Mutating a Nanobody Against an ABM Domain-Containing Protein

The target was an ABM domain-containing protein from Pseudomonadota.

Target sequence: MTDETVCIYHLTLDPANFETFEELVGRIVSATRQEPGTLSYEYSVNADQTAAHIVERYRTPDLLGHLKDTFAPFAERFLELVTIEQLFVYGSTTPEIRATLDGFGAIYMTLFDGFTR

Starting nanobody, numbered sequentially along the chain: DVQLVESGGGLVQAGGSLRLSCAASGFTFSDYAMYWGRQAPGKGREWVSGIVAGVDITAYASSVKGRFTISRDNAKNTLYLQMNNLKPEDTALYYCAKPPGGVFFNRGNLELAYWGQGTQVTVSS

In silico complex, binder last:
Amino acid sequence: MTDETVCIYHLTLDPANFETFEELVGRIVSATRQEPGTLSYEYSVNADQTAAHIVERYRTPDLLGHLKDTFAPFAERFLELVTIEQLFVYGSTTPEIRATLDGFGAIYMTLFDGFTR
Amino acid sequence: DVQLVESGGGLVQAGGSLRLSCAASGFTFSDYAMYWGRQAPGKGREWVSGIVAGVDITAYASSVKGRFTISRDNAKNTLYLQMNNLKPEDTALYYCAKPPGGVFFNRGNLELAYWGQGTQVTVSS
């Protein structure tokens, strides 16, 4: 099975909170690194620290475990520091994944051309 | 038909606590993110808190963080809001909402389909 799910989150934040956010993200990334089903997990920020993106790639069956078991303990503090503006979802999903990600306003993109090595 | 019935409001002194409940029916409650909103006298509706489906992830408006706690009991089809350290500015009609799929639960009332009738919370100084 090679089914994978990619999530791209667009976040906004107050630059005054960036240092605190960076520290929190360090803890989240450290915990996430322990998940063999999380294939990529990257945070990026714009120059004036008003916007951040998360680019995540999962084995599809492991996506909800990341949210439930790894991210959820950090989520309250995370959502105090940033606003989720958009979530784009690529690749395979299940009804359970869609039920959860719809709560974050997920937009599901259908591949129409391209390749992955 | 979707029905949302709030209860638990009342008159309380500043610094006090209330627990609101929202009984849901007419849909598969466990499949949907749910949120609380409020409307103060002479003001527009304000998103207060939200909770996603399937995982224990919640979010709060800055004005209530640290004081309010949202939770859900999927077996009882009930959404809760525990409100502690209440302030006069928390006085409002509180209602729960079932957002349509694909809506950020913490972006206010964008594309909301269903609201309850609300329960009044009044906080005296």

All structures and binding outcomes described here were computed, and none was measured in an assay.

Step 1 introduced G54Y, A59Y, F104Y and R107H, which together were predicted to be neutral, so the starting design remained the running best. Gly54 had only grazed target Thr100, whereas Tyr54 lay against target Glu96 and Ala99. Tyr59 kept alanine's contact with target Leu79, Tyr104 exchanged the target's Phe104 for its Gly105 and Ile107, and position 107 stayed unengaged. Gains and losses may have cancelled.

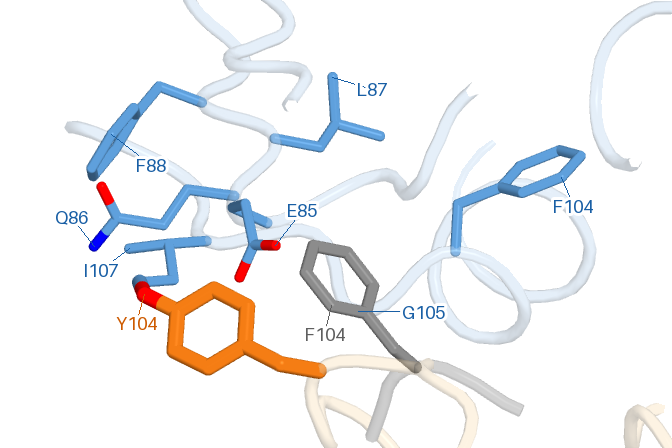
F104Y near target Phe104, Gly105 and Ile107, with the old side chain in gray, the new one in orange and target residues in blue. Here and below, any dashes link polar atoms that lie close in one sampled model; only those that persist from model to model count as bonds in the text.

Step 2 combined V103I and F104P, gave a large predicted gain and became the running best. The binder's Phe104 had rested on target Phe104, while Pro104 met target Ile84 and Gly105 as well. Binder Arg107 also gained a salt bridge to target Glu85. Ile103 was as marginal a contact as valine had been. Proline restricts the backbone and may have shaped the CDR3 loop favorably, although neither mutation was tested alone.

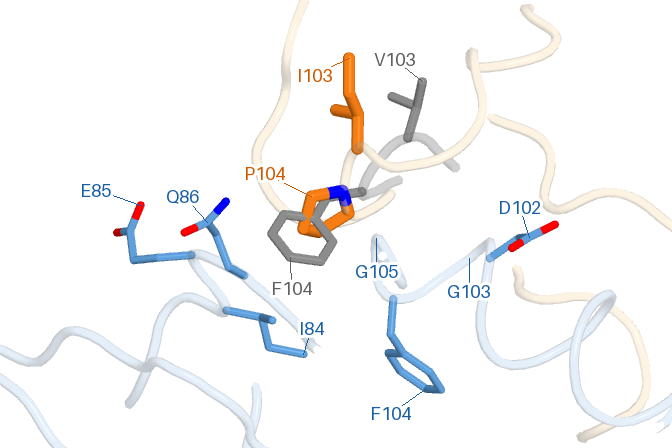
F104P and V103I beside target Ile84, Gly103, Phe104 and Gly105.

Step 3 added G54I, T58K and N106Q. The variant ranked higher, and all three were carried forward. Asn106 had only brushed the target, but Gln106, one methylene longer, hydrogen-bonded to the backbone of target Leu79, Val82 and Ile84 and lay against Leu79 and Thr83. Ile54 settled on target Ala99, while position 58 remained peripheral. The amide's longer reach and the added nonpolar contact could both have contributed.

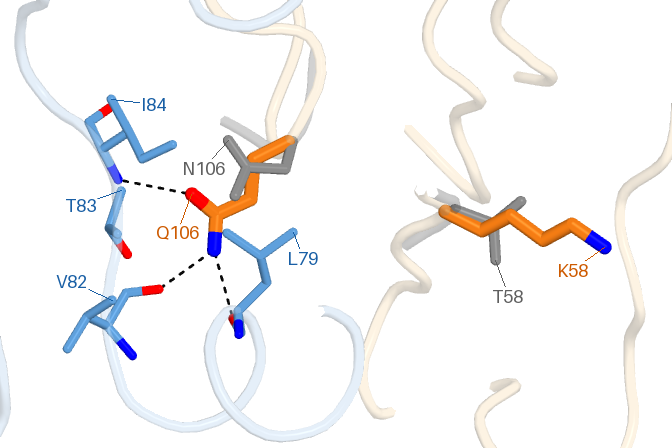
N106Q and T58K with target Leu79, Val82, Thr83 and Ile84.

Step 4 tried D31V, V55E, I103N and P104I, which were predicted to destabilize the complex and were discarded. Val31 met target Ala99, and Asn103 and Ile104 formed hydrogen bonds to the target backbone. However, Glu55 lost valine's contacts with target Lys68 and Thr100, the proline's packing disappeared, and binder Ala53 and Phe105 lost hydrogen bonds. The new polar interactions apparently did not repay these losses.

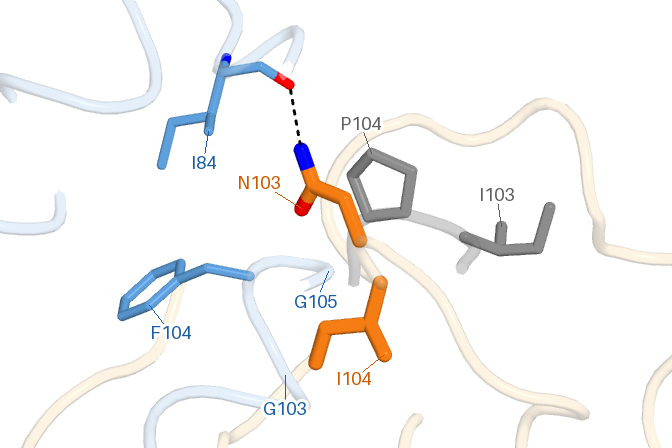
P104I and I103N near target Ile84, Gly103 and Phe104, with the old binder superimposed on the new pose.

In step 5, A53S, F105L and R107S produced a poorer predicted binder and were not kept. Leu105 preserved the main-chain hydrogen bond to target Gly103 but lacked the aromatic ring's packing against target Leu79, Gly103 and Phe104. Ser107 gave up the salt bridge to target Glu85, and binder positions 53 and 54 both lost their hold on target Ala99. Any of these could have mattered.

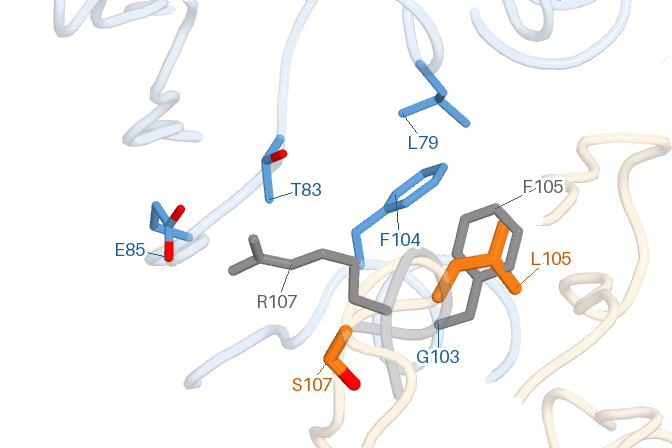
F105L and R107S with target Leu79, Thr83, Glu85 and Phe104.

Step 6 made I103V, Q106R and R107N and ranked lower, leaving the running best unchanged. Arg106 merely skimmed target Leu79 and Glu80, without glutamine's hydrogen bonds to the backbone, suggesting that a long polar side chain was not sufficient here. Asn107 lost arginine's contacts with target Thr83 and Glu85, while position 103 stayed at the fringe.

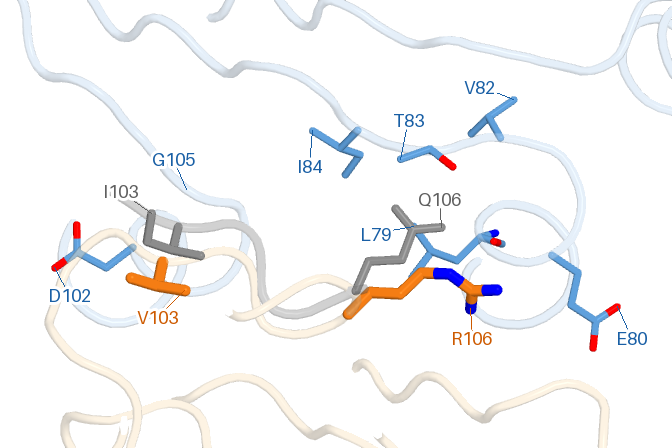
Q106R and I103V with target Leu79, Glu80, Val82 and Ile84.

Step 7 brought A53S, Q106G and R107T, a large predicted loss that was not retained. With no side chain, Gly106 could not replace glutamine's bonds to target Leu79, Val82 and Ile84. Thr107 offered no charge to pair with target Glu85, and Ser53 lacked the backbone hydrogen bond that alanine had made to target Thr100. Both CDR2 and CDR3 thus lost polar contacts.

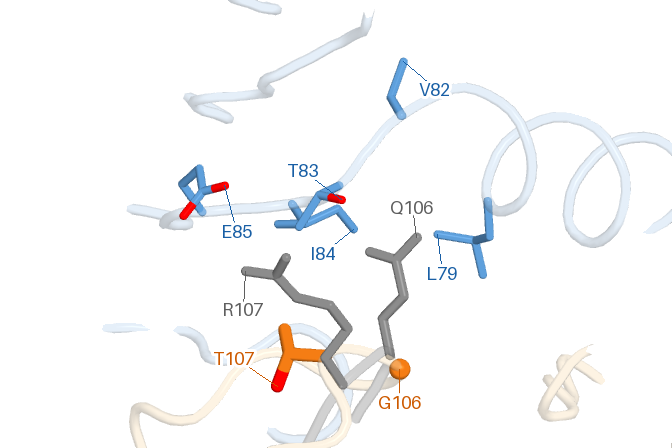
Q106G and R107T beside target Leu79 and Val82 through Glu85.

Step 8 combined V52G, I54G, K58T and R107N, ranked far lower and was set aside. The variant could not be placed reliably on the target, so its contacts were unknown. In the running best, Val52 had covered target Gly103 and Phe104, and Ile54 had met target Ala99. Two glycines would remove that nonpolar surface and might also loosen CDR2.

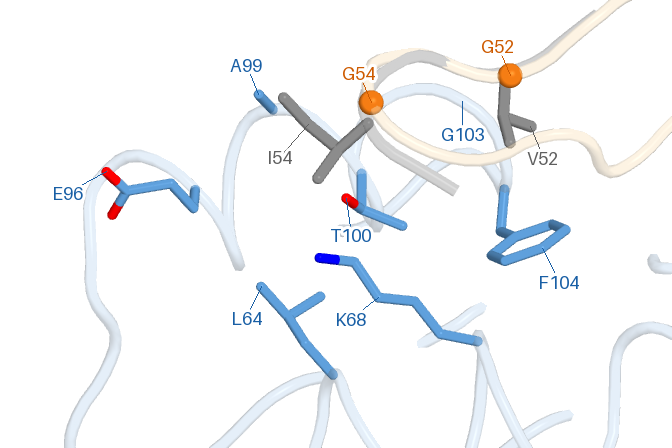
I54G and V52G near target Ala99, Gly103 and Phe104, with the variant superimposed on the earlier design's pose.

In step 9, G102A and P104Q were predicted to be deleterious and were dropped. Ala102 made firmer contact than glycine with target Asp102 and Gly105. Gln104 kept proline's contacts with target Ile84 and Phe104 and added a hydrogen bond to the Ile84 backbone, although binder Phe105 stopped packing against target Gly103. These contacts did not explain the loss; the loop may have depended on the special backbone preferences of glycine or proline.

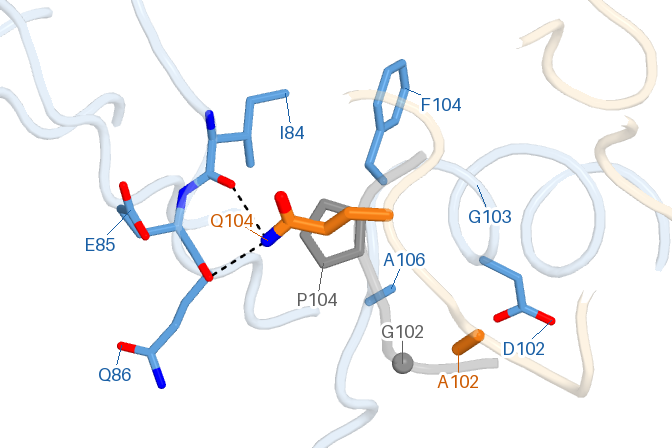
P104Q and G102A with target Ile84, Asp102, Gly103 and Phe104.

Step 10 paired P104L with Q106N and was predicted to destabilize the complex greatly, so neither was kept. Where proline had fitted against target Ile84, Phe104 and Gly105, Leu104 only grazed target Gly103. The shorter Asn106 held none of glutamine's contacts, and binder Lys65 lost its salt bridge to target Glu80. Shape and reach seemed to matter even when a side chain's chemical class was preserved.

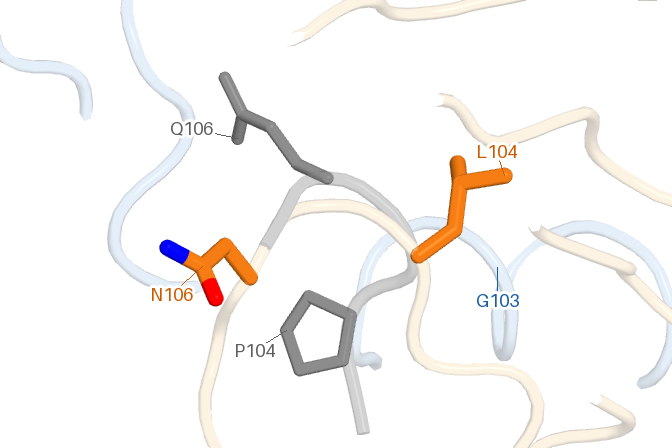
P104L and Q106N with target Gly103, the old binder superimposed on the new pose.

Step 11 introduced Y32H, V52L, R107N and L110P, giving a better predicted binder and a new running best. Leu52 occupied valine's site on target Gly103 and Phe104, perhaps filling it more fully, and binder Ala59 gained contact with target Leu79. Positions 32 and 110 had no lasting target contact before or after. The contacts did not readily explain the gain, since binder Ala53 and Gln106 lost hydrogen bonding and Asn107 surrendered the salt bridge to target Glu85. That bridge was evidently dispensable in this combination.

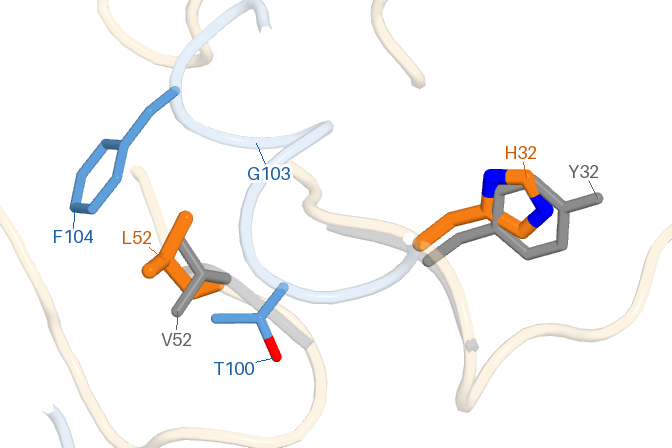
V52L and Y32H with target Thr100, Gly103 and Phe104.

Step 12 tried L52A, Q106N and N107R, which brought a large predicted loss and were discarded. The small Ala52 met target Thr100 instead of Gly103 and Phe104. Asn106 lost glutamine's grip on target Leu79, from which binder Ala59 and Phe105 also withdrew. The restored Arg107 only brushed target Glu85. Uncovering the target's nonpolar side chains was a plausible cause.

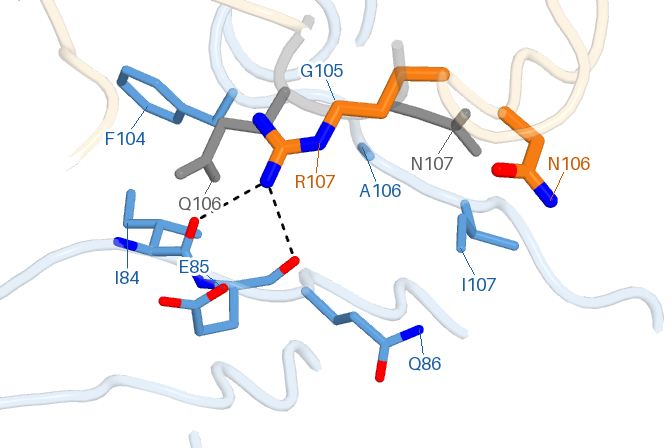
Q106N and N107R near target Ile84, Glu85 and Gln86, with the old binder superimposed on the new pose.

In step 13, I54G, K58T, I103T and Q106N ranked lower, and the running best stood. Gly54 gave up isoleucine's contact with target Ala99, and Asn106 scarcely reached target Leu79, to which glutamine had hydrogen-bonded. Positions 58 and 103 remained peripheral. Contacts regained by binder Ala53, Pro104 and Phe105 apparently could not compensate for the shortened side chains.

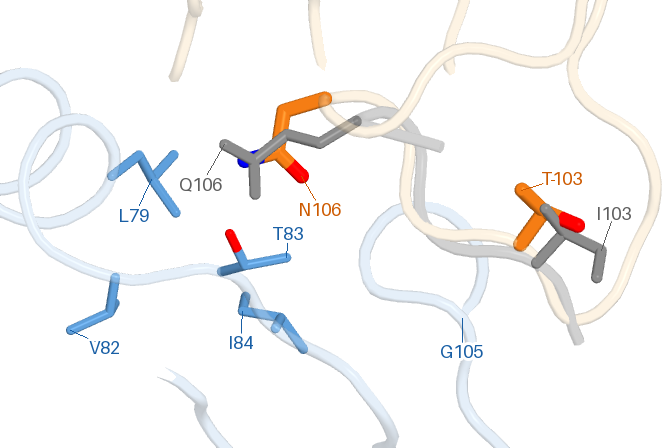
Q106N and I103T with target Leu79, Val82, Ile84 and Gly105.

Step 14 made D31Q, L52I, G102Q and I103V, a set predicted to be deleterious and not retained. Gln31 touched target Ala99 more lightly than aspartate had, binder Ala59 left target Leu79, and positions 102 and 103 stayed marginal. Ile52 kept leucine's partners, though its different branching may have altered the fit. Because binder Gln106 regained hydrogen bonds, the contacts gave no clear explanation.

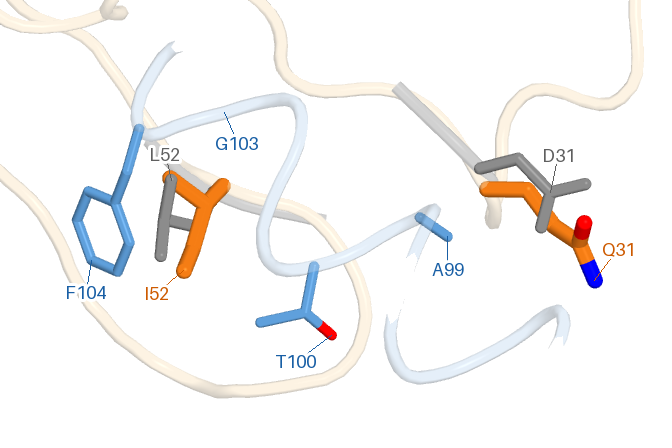
L52I and D31Q beside target Ala99, Thr100, Gly103 and Phe104.

Step 15 combined I54E, I57E and Q106L, yielding a far poorer predicted binder that was set aside. No dependable model of the complex emerged. Ile57 had nestled among target Phe71, Ala72, Ala75 and Phe104, and Ile54 had rested on target Ala99. Burying carboxylates against such nonpolar surfaces would probably be costly, and the Leu106 side chain could not reproduce glutamine's hydrogen bond.

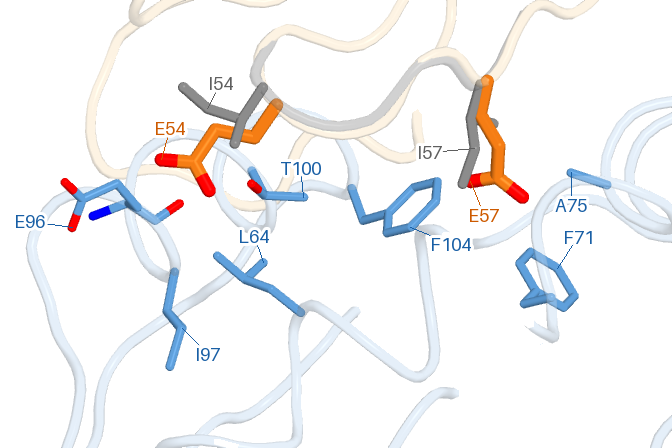
I57E and I54E near target Phe71, Ala75, Glu96 and Phe104, with the variant superimposed on the earlier design's pose.

Step 16 introduced I54V, V55I, A59M and G102Q. It ranked far lower, and none was kept. Val54 loosened isoleucine's contact with target Ala99, and binder Tyr60 lost target Glu76. Yet Ile55 kept valine's partners, Met59 reached target Glu80 as well as Leu79, and position 102 remained peripheral. Such modest changes did not account for the size of the loss, though crowding by the larger residues was possible.

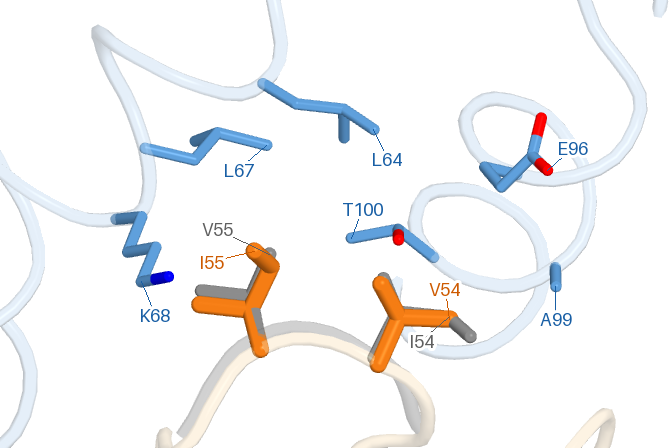
V55I and I54V with target Leu67, Lys68, Ala99 and Thr100.

In step 17, V55T and I103V were predicted to destabilize the complex and were dropped. Thr55 lay against target Leu67, Lys68 and Thr100 just as valine had, position 103 stayed marginal, and binder Phe105 and Gln106 even gained contacts. The cost may have come from partly burying a hydroxyl in place of a methyl group, but the contacts did not show this, and I103V could have contributed.

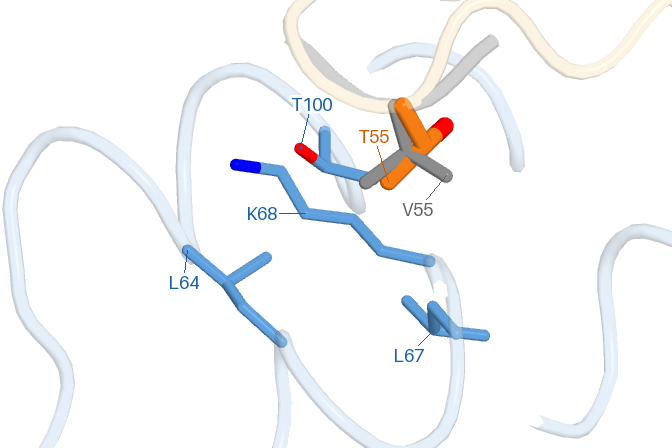
V55T among target Leu64, Leu67, Lys68 and Thr100.

Step 18 paired L52Y with V55S, gave a large predicted loss and left the running best in place. The binding arrangement was too uncertain to assign contacts. Tyrosine may have been too bulky for leucine's site against target Gly103 and Phe104, while the small, polar serine would offer less to target Leu67, Lys68 and Thr100 than valine had.

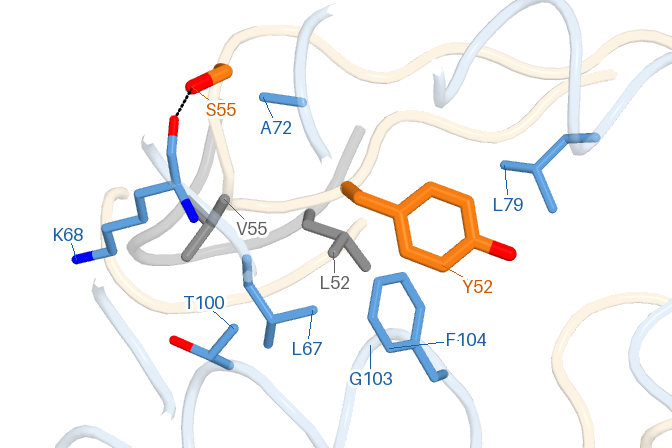
L52Y and V55S near target Leu67, Lys68, Gly103 and Phe104, with the variant superimposed on the earlier design's pose.

The overall best design came from step 11 and carried Y32H, V52L, G54I, T58K, V103I, F104P, N106Q, R107N and L110P. It ranked far higher than the starting nanobody, and its interface was modelled with confidence.

Final sequence: DVQLVESGGGLVQAGGSLRLSCAASGFTFSDHAMYWGRQAPGKGREWVSGILAIVDIKAYASSVKGRFTISRDNAKNTLYLQMNNLKPEDTALYYCAKPPGGIPFQNGNPELAYWGQGTQVTVSS

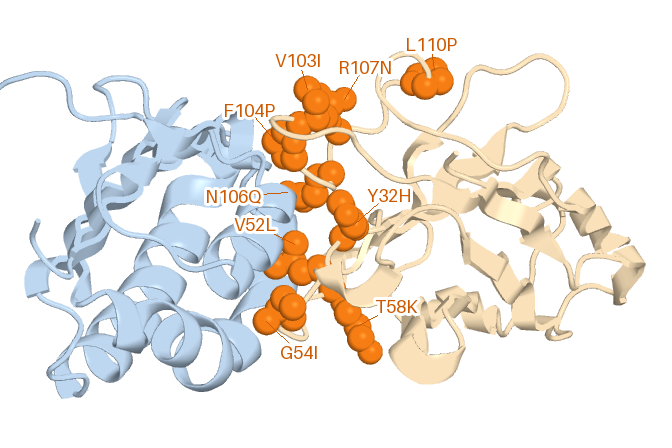
The whole final complex, with the target in pale blue, the binder in pale orange and side chains that differ from the start as orange spheres.

Because mutations always came in groups, the preferences at single positions remained inferences. In CDR2, the predictions favored medium-sized aliphatic side chains against the target's helices: Leu52 on target Gly103 and Phe104, Ile54 on target Ala99, Val55 on target Leu67, Lys68 and Thr100, and Ile57 in the nonpolar patch around target Phe71. Binder Ala59, Tyr60 and Lys65 extended the interface to target Leu79, Glu76 and Glu80, respectively, the last through a salt bridge.

In CDR3, they favored a rigid Pro104 against target Phe104 and Gly105, an aromatic Phe105 spanning target Leu79 and Phe104, and Gln106, whose amide could reach the backbone at target Leu79. A salt bridge from position 107 was not required. The predictions argued against putting charged or polar residues at binder positions 54, 55 and 57, making position 52 very small or aromatic, enlarging Gly102, or replacing Pro104 or Gln106.